The binder covered a patch of helices and loops on an archaeal pilus assembly protein, where aromatic and aliphatic side chains lay among charged ones.

Target sequence: MYADTDFFLALLKKNDWLKRNAERIYKNYKNEMWTSGLTLNELILISYREGNDPIEIVEKASRLIEIREPIIGTEGYLSACYLMKKYDMTPFDALHAVYCGKDAIISSDKKYDEIGLKRIKLEEK

Starting binder, a helical minibinder of 65 residues: MTLEERVEKHIARLERQLAEVKAALARSGGPAAKENRGRINHLEGMLSIDREMAADLRKEREARQ

Structure prediction before any mutation:
């Protein structure tokens, strides 16, 4: 199953109600989880904007979940742009959907339901 | 080549790749089978998006006539 950036933020950040849900999901499924380098890119961007140490964040994330690097090509980027236009998705969310493929996605973003992905709901207890 | 034609060509490539990976899965076990199932999942996801895009582009073209 594919974990998006929201899962990592919930797991790694200090306090919110999503952290407890993220820890439960991680405990149950960590050996079946993966994410892409897109998640690392997003975490780097967030660390830059928040003034955090990106080396620390990337190292920590890489120890938690398997990182895979599927090649989506230019055509995968076109598919992401299509999702952005049709479903009003943000660029990162659309790219996550393309990388995810037919896997279940762990996320709090209901937009993935709208495009027909099976979602493990991070916001539900 | 139009955007619609480009997307249709990509669908055809994905369908050929999917057929090849399914054949490889039928011959594989263990770690190779896990890898091939992952490739099928990815290819099927891209196909799903591209088929929707192609259908929308076709509908837009027909509406212009």
């Amino acid at each position: 199953m594919y974990a998006d950036t929201d899962f990592f933020l919930a797991l790694l950040k200090k306090n919110d109600w999503l952290k407890r849900n993220a820890e439960r999901i991680y405990k149950n499924y960590k050996n079946e989880m993966w994410t892409s380098g897109l998640t690392l890119n997003e975490l780097i961007l967030i660390s830059y904007r928040e003034g955090n140490d990106p080396i620390e964040i990337v190292e920590k994330a890489s120890r938690l979940i398997e990182i895979r690097e599927p090649i989506i090509g230019t055509e995968g980027y076109l598919s992401a742009c299509y999702l952005m236009k049709k479903y009003d998705m943000t660029p990162f969310d659309a790219l996550h959907a393309v990388y995810c493929g037919k896997d279940a996605i762990i996320s709090s973003d209901k937009k993935y339901d709208e495009i027909g992905l099976k979602r493990i709901k991070l916001e539900e207890k | 080549m139009t955007l619609e034609e480009r997307v249709e060509k990509h669908i055809a490539r994905l369908e050929r790749q999917l057929a090849e990976v399914k054949a490889a899965l039928a011959r594989s076990g263990g770690p190779a089978a896990k890898e091939n199932r992952g490739r099928i999942n990815h290819l099927e996801g891209m196909l799903s998006i591209d088929r929707e895009m192609a259908a929308d582009l076709r509908k837009e073209r027909e509406a212009r006539q």

All structures and binding outcomes described here were computed, and none was measured. In the starting model, the binder's first helix met the target around Glu75. Its second helix ran from the target's loop residues Lys102 and Asp103 across a helical face bearing Ser79, Tyr82, Leu83, Lys86 and Tyr87. Each mutant was made from the current lead, initially the starting binder, and ranked against it. Substitutions always refer to the binder.

Gln17Glu + Asn41Glu + Asp50Arg ranked worse. Asn41 had hydrogen-bonded to the target's Asp103, whereas glutamate set a second negative charge beside that residue, a plausible source of repulsion. Arg50 retained the hydrogen bond to target Ser79 and added one to the backbone of Glu75. Position 17 made no lasting contact in either form.

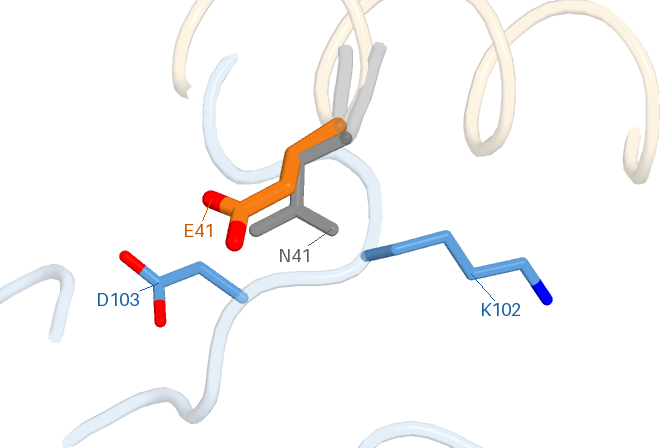
Asn41Glu beside target Lys102 and Asp103, with the old side chain in gray, the new one in orange and target residues in blue. Only one of the repeated predictions is pictured each time, with dashes for its possible hydrogen bonds; some don't hold up in repeat predictions, and the text doesn't count them.

Glu52Tyr ranked far worse, and the complex could not be modelled reliably. Glu52 had formed a salt bridge with the target's Lys86 and hydrogen bonds with Tyr82 and Tyr87. Since this was the only substitution, the result suggested that a bulky, neutral ring could not replace the carboxylate among these partners.

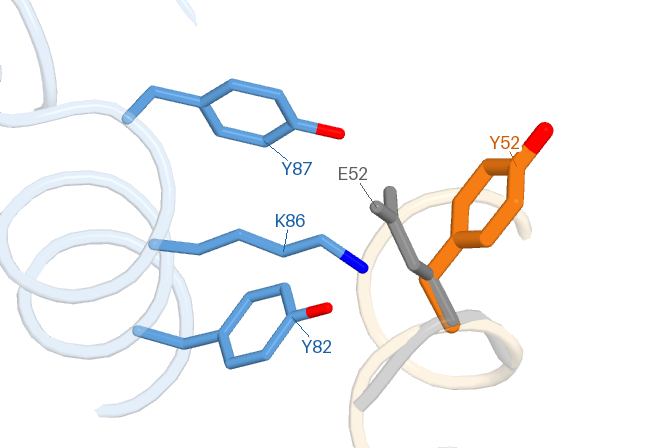
Glu52Tyr with target Tyr82, Lys86 and Tyr87.

Lys34Tyr + Asp50Ser + Asp56Ile also ranked far worse, with an uncertain binding mode. Isoleucine could supply neither Asp56's salt bridge to target Lys86 nor its hydrogen bond to Tyr82. Serine may also have altered position 50's bond to target Ser79. Any relief from removing Lys34's positive charge near target Arg68 was evidently insufficient.

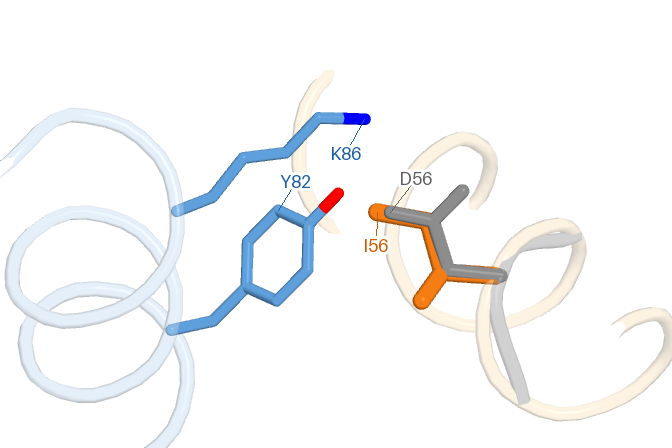
Asp56Ile with target Tyr82 and Lys86, the mutant overlaid on the earlier design's pose.

Arg6Val + His10Arg + Gly45Tyr ranked far worse and gave no dependable placement. Arg6 had paired with the target's Glu75, which His10 also touched. Gly45 had lain just within reach of target Gly101 and Lys102, so a tyrosine may have crowded the second helix there, although the three effects could not be separated.

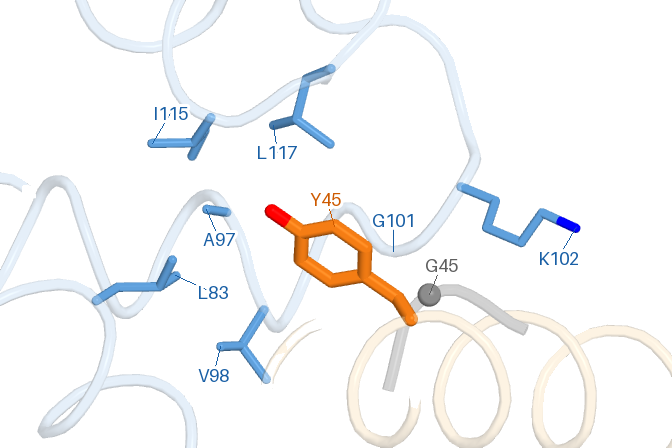
Gly45Tyr among target Leu83, Ala97, Val98, Gly101, Lys102, Ile115 and Leu117.

His10Val + Gly38Glu + Asp50Asn ranked better and became the current lead. Gly38 had made no stable contact, but glutamate lay along the target's Arg68 and formed a salt bridge with it, despite the nearby negative charge of Glu66. Val10 kept the contact with target Glu75, and Asn50 the hydrogen bond to Ser79. Elsewhere, binder Lys34 paired with target Glu66, while binder Arg6 lost its salt bridge. The new contact at position 38 was a plausible contributor, but was not tested alone.

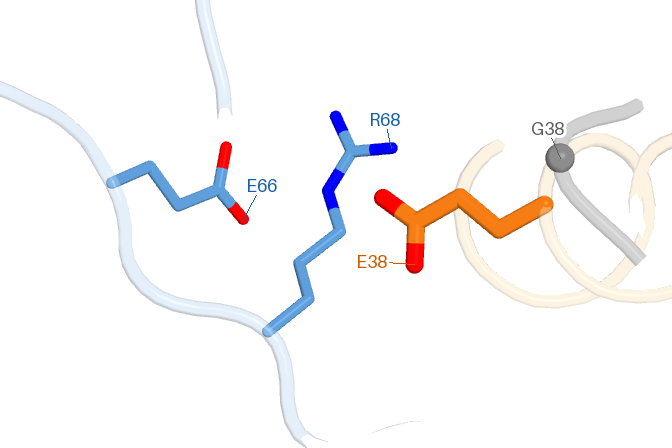
Gly38Glu next to target Glu66 and Arg68.

Arg13Phe + Asn41Ala + Glu52Asp ranked far worse, leaving the binder's position unresolved. Phenylalanine could not reproduce Arg13's salt bridge to target Glu75, and alanine lacked the amide with which Asn41 had bonded to the target backbone at Cys100, Lys102 and Asp103. The shorter Asp52 may also have fallen short of target Lys86 and Tyr87.

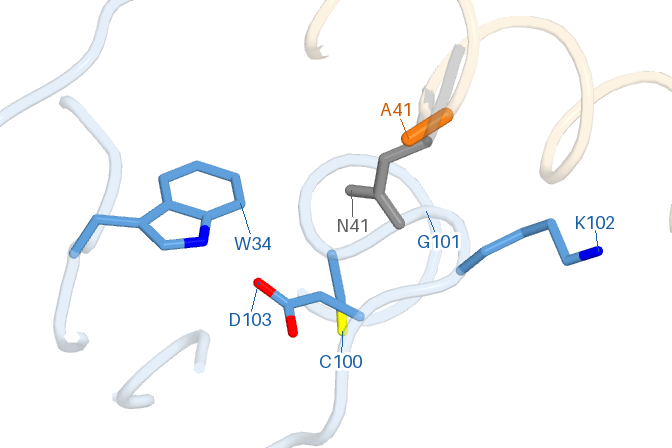
Asn41Ala with target Trp34 and the stretch from Cys100 to Asp103.

Val10Thr + Lys34Arg + Asp56Phe ranked worse. Thr10 gained a hydrogen bond to the target's Tyr82, but Arg34 did not maintain the lysine's salt bridge to target Glu66. Phe56 still touched target Lys86, without the aspartate's charge pairing or its hydrogen bond to Tyr82. These polar losses probably outweighed the gain.

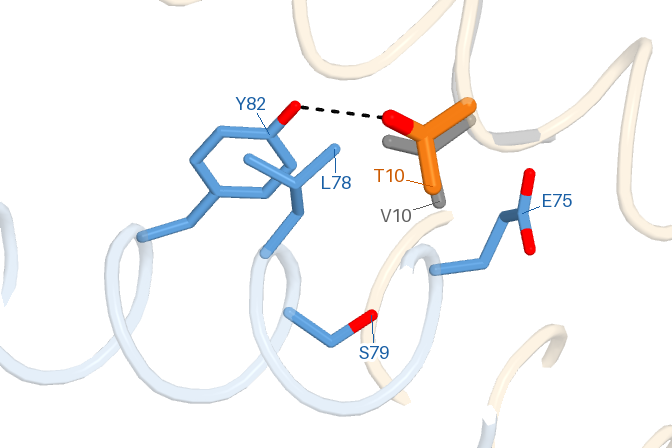
Val10Thr with target Glu75, Leu78, Ser79 and Tyr82, the old binder overlaid on the new pose.

His42Phe ranked better and was carried forward as the current lead. Both rings, on the second helix, rested against the target's loop residue Ile72, and binder Glu44 now also touched target Lys102. With its partner unchanged, phenylalanine probably helped by offering a fully nonpolar surface to an aliphatic side chain.

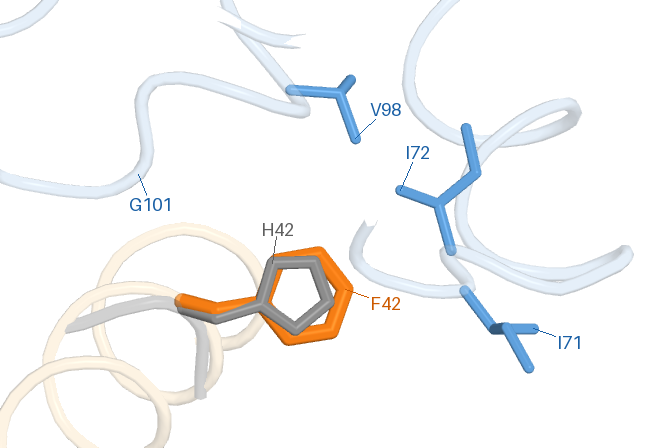
His42Phe with target Ile71, Ile72, Val98 and Gly101.

Arg13His + Gly45Tyr + Ser48Tyr ranked far worse. The tyrosines added contacts where the small residues had scarcely reached the target: Tyr45 met target Ala97, Gly101, Lys102, Ile115 and Leu117, and Tyr48 met Gly116. However, His13 lost the salt bridge to target Glu75, and binder Asn41 lost hydrogen bonds to the target backbone at Cys100 and Lys102. The added bulk may have disturbed the fit along that loop.

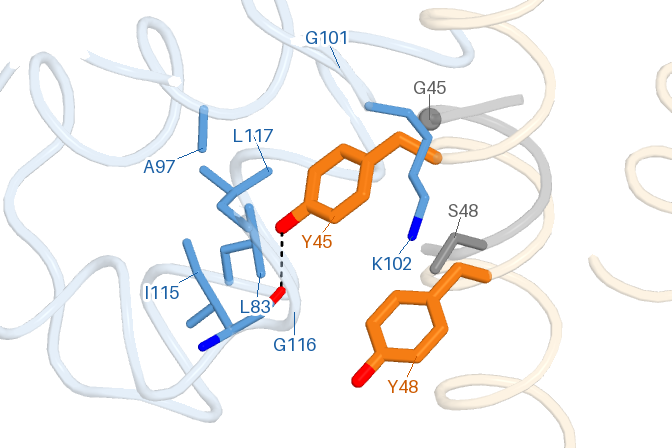
Gly45Tyr and Ser48Tyr with target residues including Ala97, Gly101, Lys102, Ile115, Gly116 and Leu117.

Arg6Asn + Ile49Thr + Glu52Lys ranked far worse, and the binder shifted on the target. Ile49 had covered target Ser79, Tyr82 and Leu83, whereas the smaller, polar threonine reached only Leu83. Lys52 left target Lys86 and Tyr87 for Glu114 and Ile115, consistent with repulsion between the two lysines. Asn6, in place of a peripheral arginine, came to lie against target Tyr82.

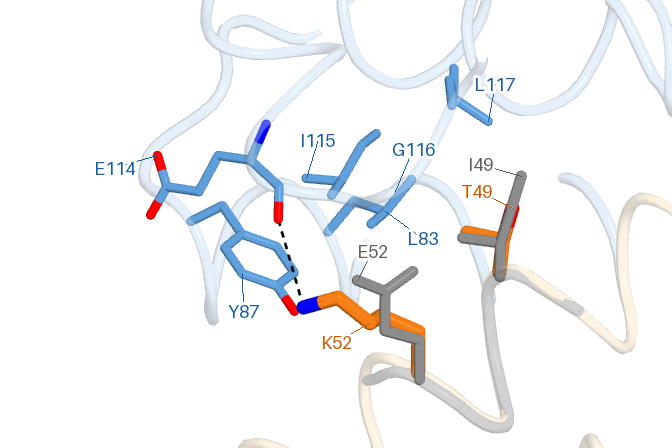
Glu52Lys and Ile49Thr with target Leu83, Tyr87 and Glu114 to Leu117, the old binder overlaid on the new pose.

Val10Gln + Glu44Pro + Glu52Asp ranked far worse. Asp52 still touched the target's Tyr82 but lost the bonds to Lys86 and Tyr87, suggesting that side-chain length mattered as well as charge. Gln10 and Pro44 kept their predecessors' contacts with target Glu75 and Lys102, respectively, although a proline within the second helix may have distorted it.

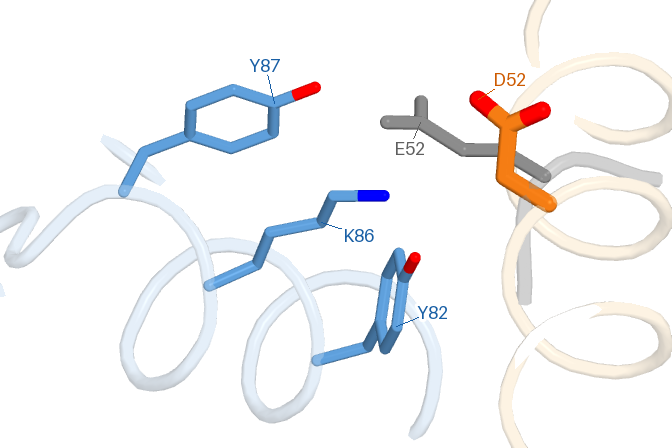
Glu52Asp with target Tyr82, Lys86 and Tyr87.

Gly45Tyr + Glu52Asn + Asp56Glu ranked far worse, and no trustworthy complex emerged. Both acidic partners of the target's Lys86 were altered, one made shorter and neutral and the other longer. Tyrosine again added bulk opposite target Gly101 and Lys102, so several causes were possible.

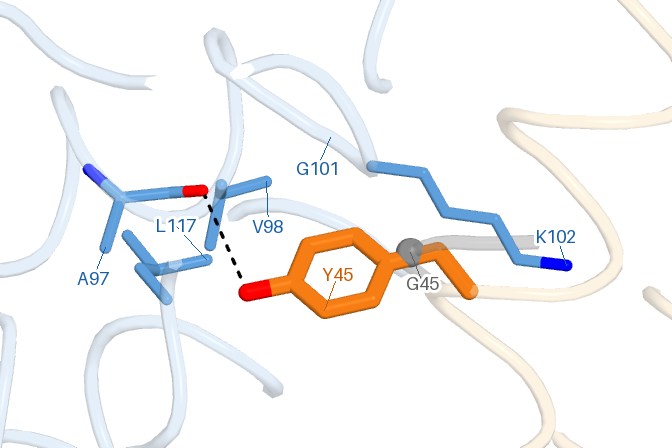
Gly45Tyr with target Ala97, Val98, Gly101, Lys102 and Leu117.

Phe42Met + Met46Ser + Met53Tyr ranked worse. Met42 touched the target's Pro70 and Tyr99 instead of Ile72, and Ser46 lost the methionine's contact with target Glu75 and Gly76. Tyr53 stayed against target Tyr82. Reduced nonpolar coverage at positions 42 and 46 was the likeliest explanation.

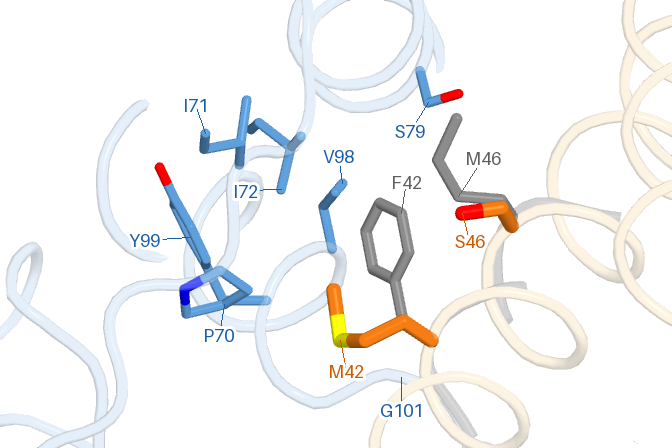
Phe42Met and Met46Ser with target residues including Pro70, Ile72, Ser79, Val98 and Tyr99.

Glu38Asp + Glu44Pro + Glu52Arg ranked far worse. Asp38 preserved the salt bridge to target Arg68 but no longer lay along its side chain, and Pro44 remained against target Lys102. Arg52 hydrogen-bonded to the target's Tyr87 and Ile115 backbone, yet could not pair with Lys86. The charge reversal and possible strain from the proline may both have contributed.

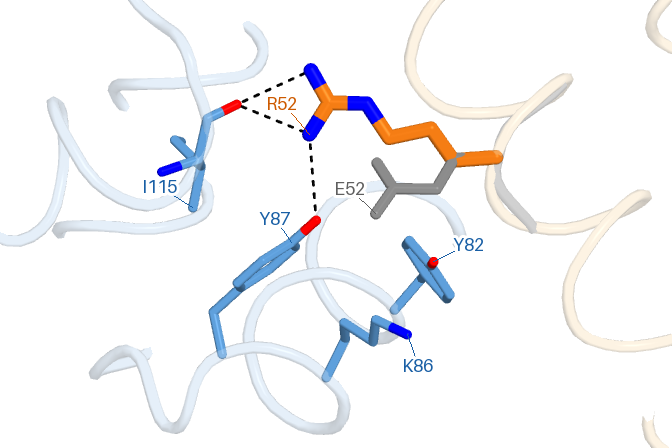
Glu52Arg with target Tyr82, Lys86, Tyr87 and Ile115.

Lys34Arg + Met53Asn + Asp56Glu ranked far worse and moved the binder into a different pose. Asn53 touched the target's Lys86 in place of Tyr82, while Glu56 only grazed Lys86 and Tyr87, losing the aspartate's polar bonds. Binder positions 34 and 38 both lost their salt bridges. A weaker hold around target Tyr82 may have allowed the shift.

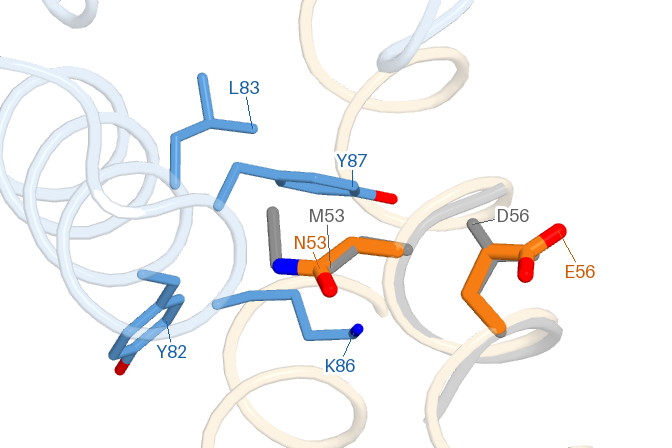
Met53Asn and Asp56Glu with target Tyr82, Leu83, Lys86 and Tyr87, the old binder overlaid on the new pose.

Glu35Tyr + Glu38Ile + Met53Arg ranked better and replaced the current lead. Glu35 had no lasting contact, whereas tyrosine lay against the target's Arg68 and hydrogen-bonded to the backbone of Glu69. Ile38 gave up the salt bridge to target Arg68 but kept contact with it, reached Trp34 and removed the like charge near Glu66. Arg53 remained against target Tyr82, and binder Phe42 extended to target Pro70 and Val98. Broader coverage of the loops probably outweighed the lost polar bonds, including some at binder Asn41, though no single substitution could be credited.

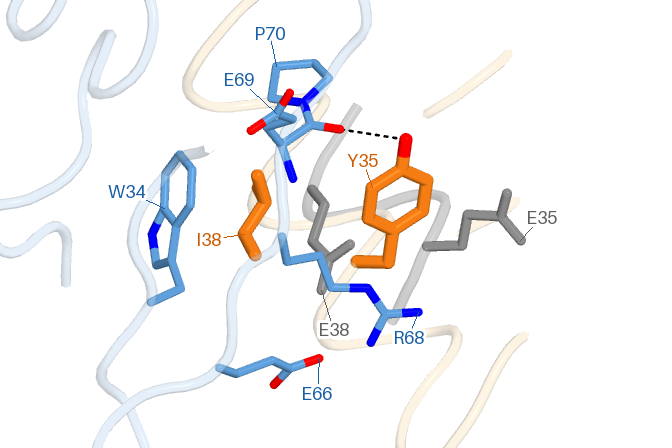
Glu38Ile and Glu35Tyr with target Trp34, Glu66, Arg68, Glu69 and Pro70.

Pro31Ile + Ile38Lys + Phe42Leu ranked far worse. Lys38 formed a salt bridge with the target's Asp103, but lost Trp34 and placed a positive charge beside Arg68, from which binder Tyr35 disengaged. Leu42 kept target Ile72 and gained Tyr99 while losing Pro70 and Val98. Position 31 hardly reached the target either way, so repulsion at 38 and the missing ring at 42 were the more likely causes.

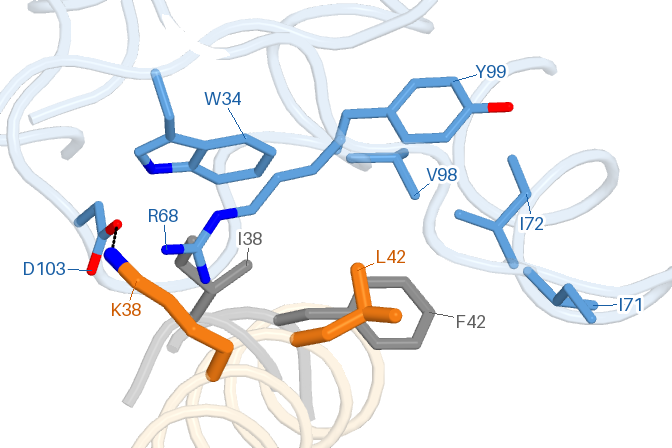
Phe42Leu and Ile38Lys with target residues including Trp34, Arg68, Ile72, Val98, Tyr99 and Asp103.

The best design overall carried His10Val + Glu35Tyr + Gly38Ile + His42Phe + Asp50Asn + Met53Arg. It ranked far better than the starting binder, and its interface was predicted with confidence.

Final binder: MTLEERVEKVIARLERQLAEVKAALARSGGPAAKYNRIRINFLEGMLSINRERAADLRKEREARQ

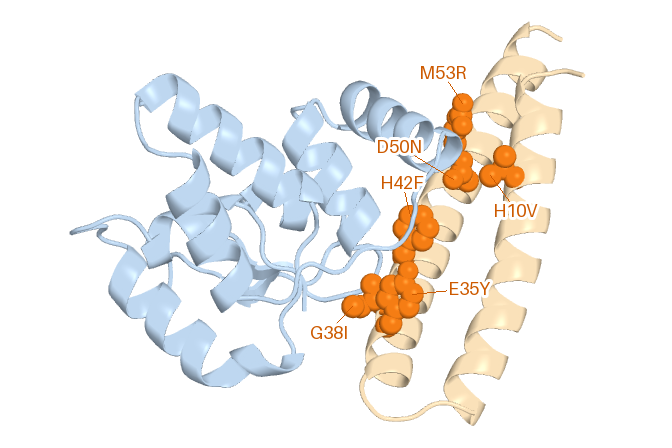
The whole final complex, with the target in pale blue, the binder in pale orange and side chains that differ from the start as orange spheres.

Taken together, the predictions favored a second helix with acidic anchors at one end and nonpolar coverage toward the other. Binder Glu52 and Asp56 suited the target's Tyr82, Lys86 and Tyr87, and every mutant altering either ranked worse, even when the charge was conserved. Against the target's loops, the preferred residues were an aromatic Phe42 on Ile72, and Tyr35 and Ile38 around Arg68 and Trp34. Between these regions, nonpolar Met46 and Ile49 covered the target helix, Asn50 bonded to target Ser79, and a long methionine or arginine at 53 lay against target Tyr82. Binder Asn41 supplied a neutral amide beside target Lys102 and Asp103, while Arg13 on the first helix paired with target Glu75.

The predictions disfavored like charges at binder position 38 beside target Arg68, 41 beside Asp103 and 52 beside Lys86, as well as tyrosine at 45, proline at 44 and small polar residues at 46, 49 or 53. Only Glu52Tyr and His42Phe were tested singly, so the other preferences remained inferences from combined substitutions.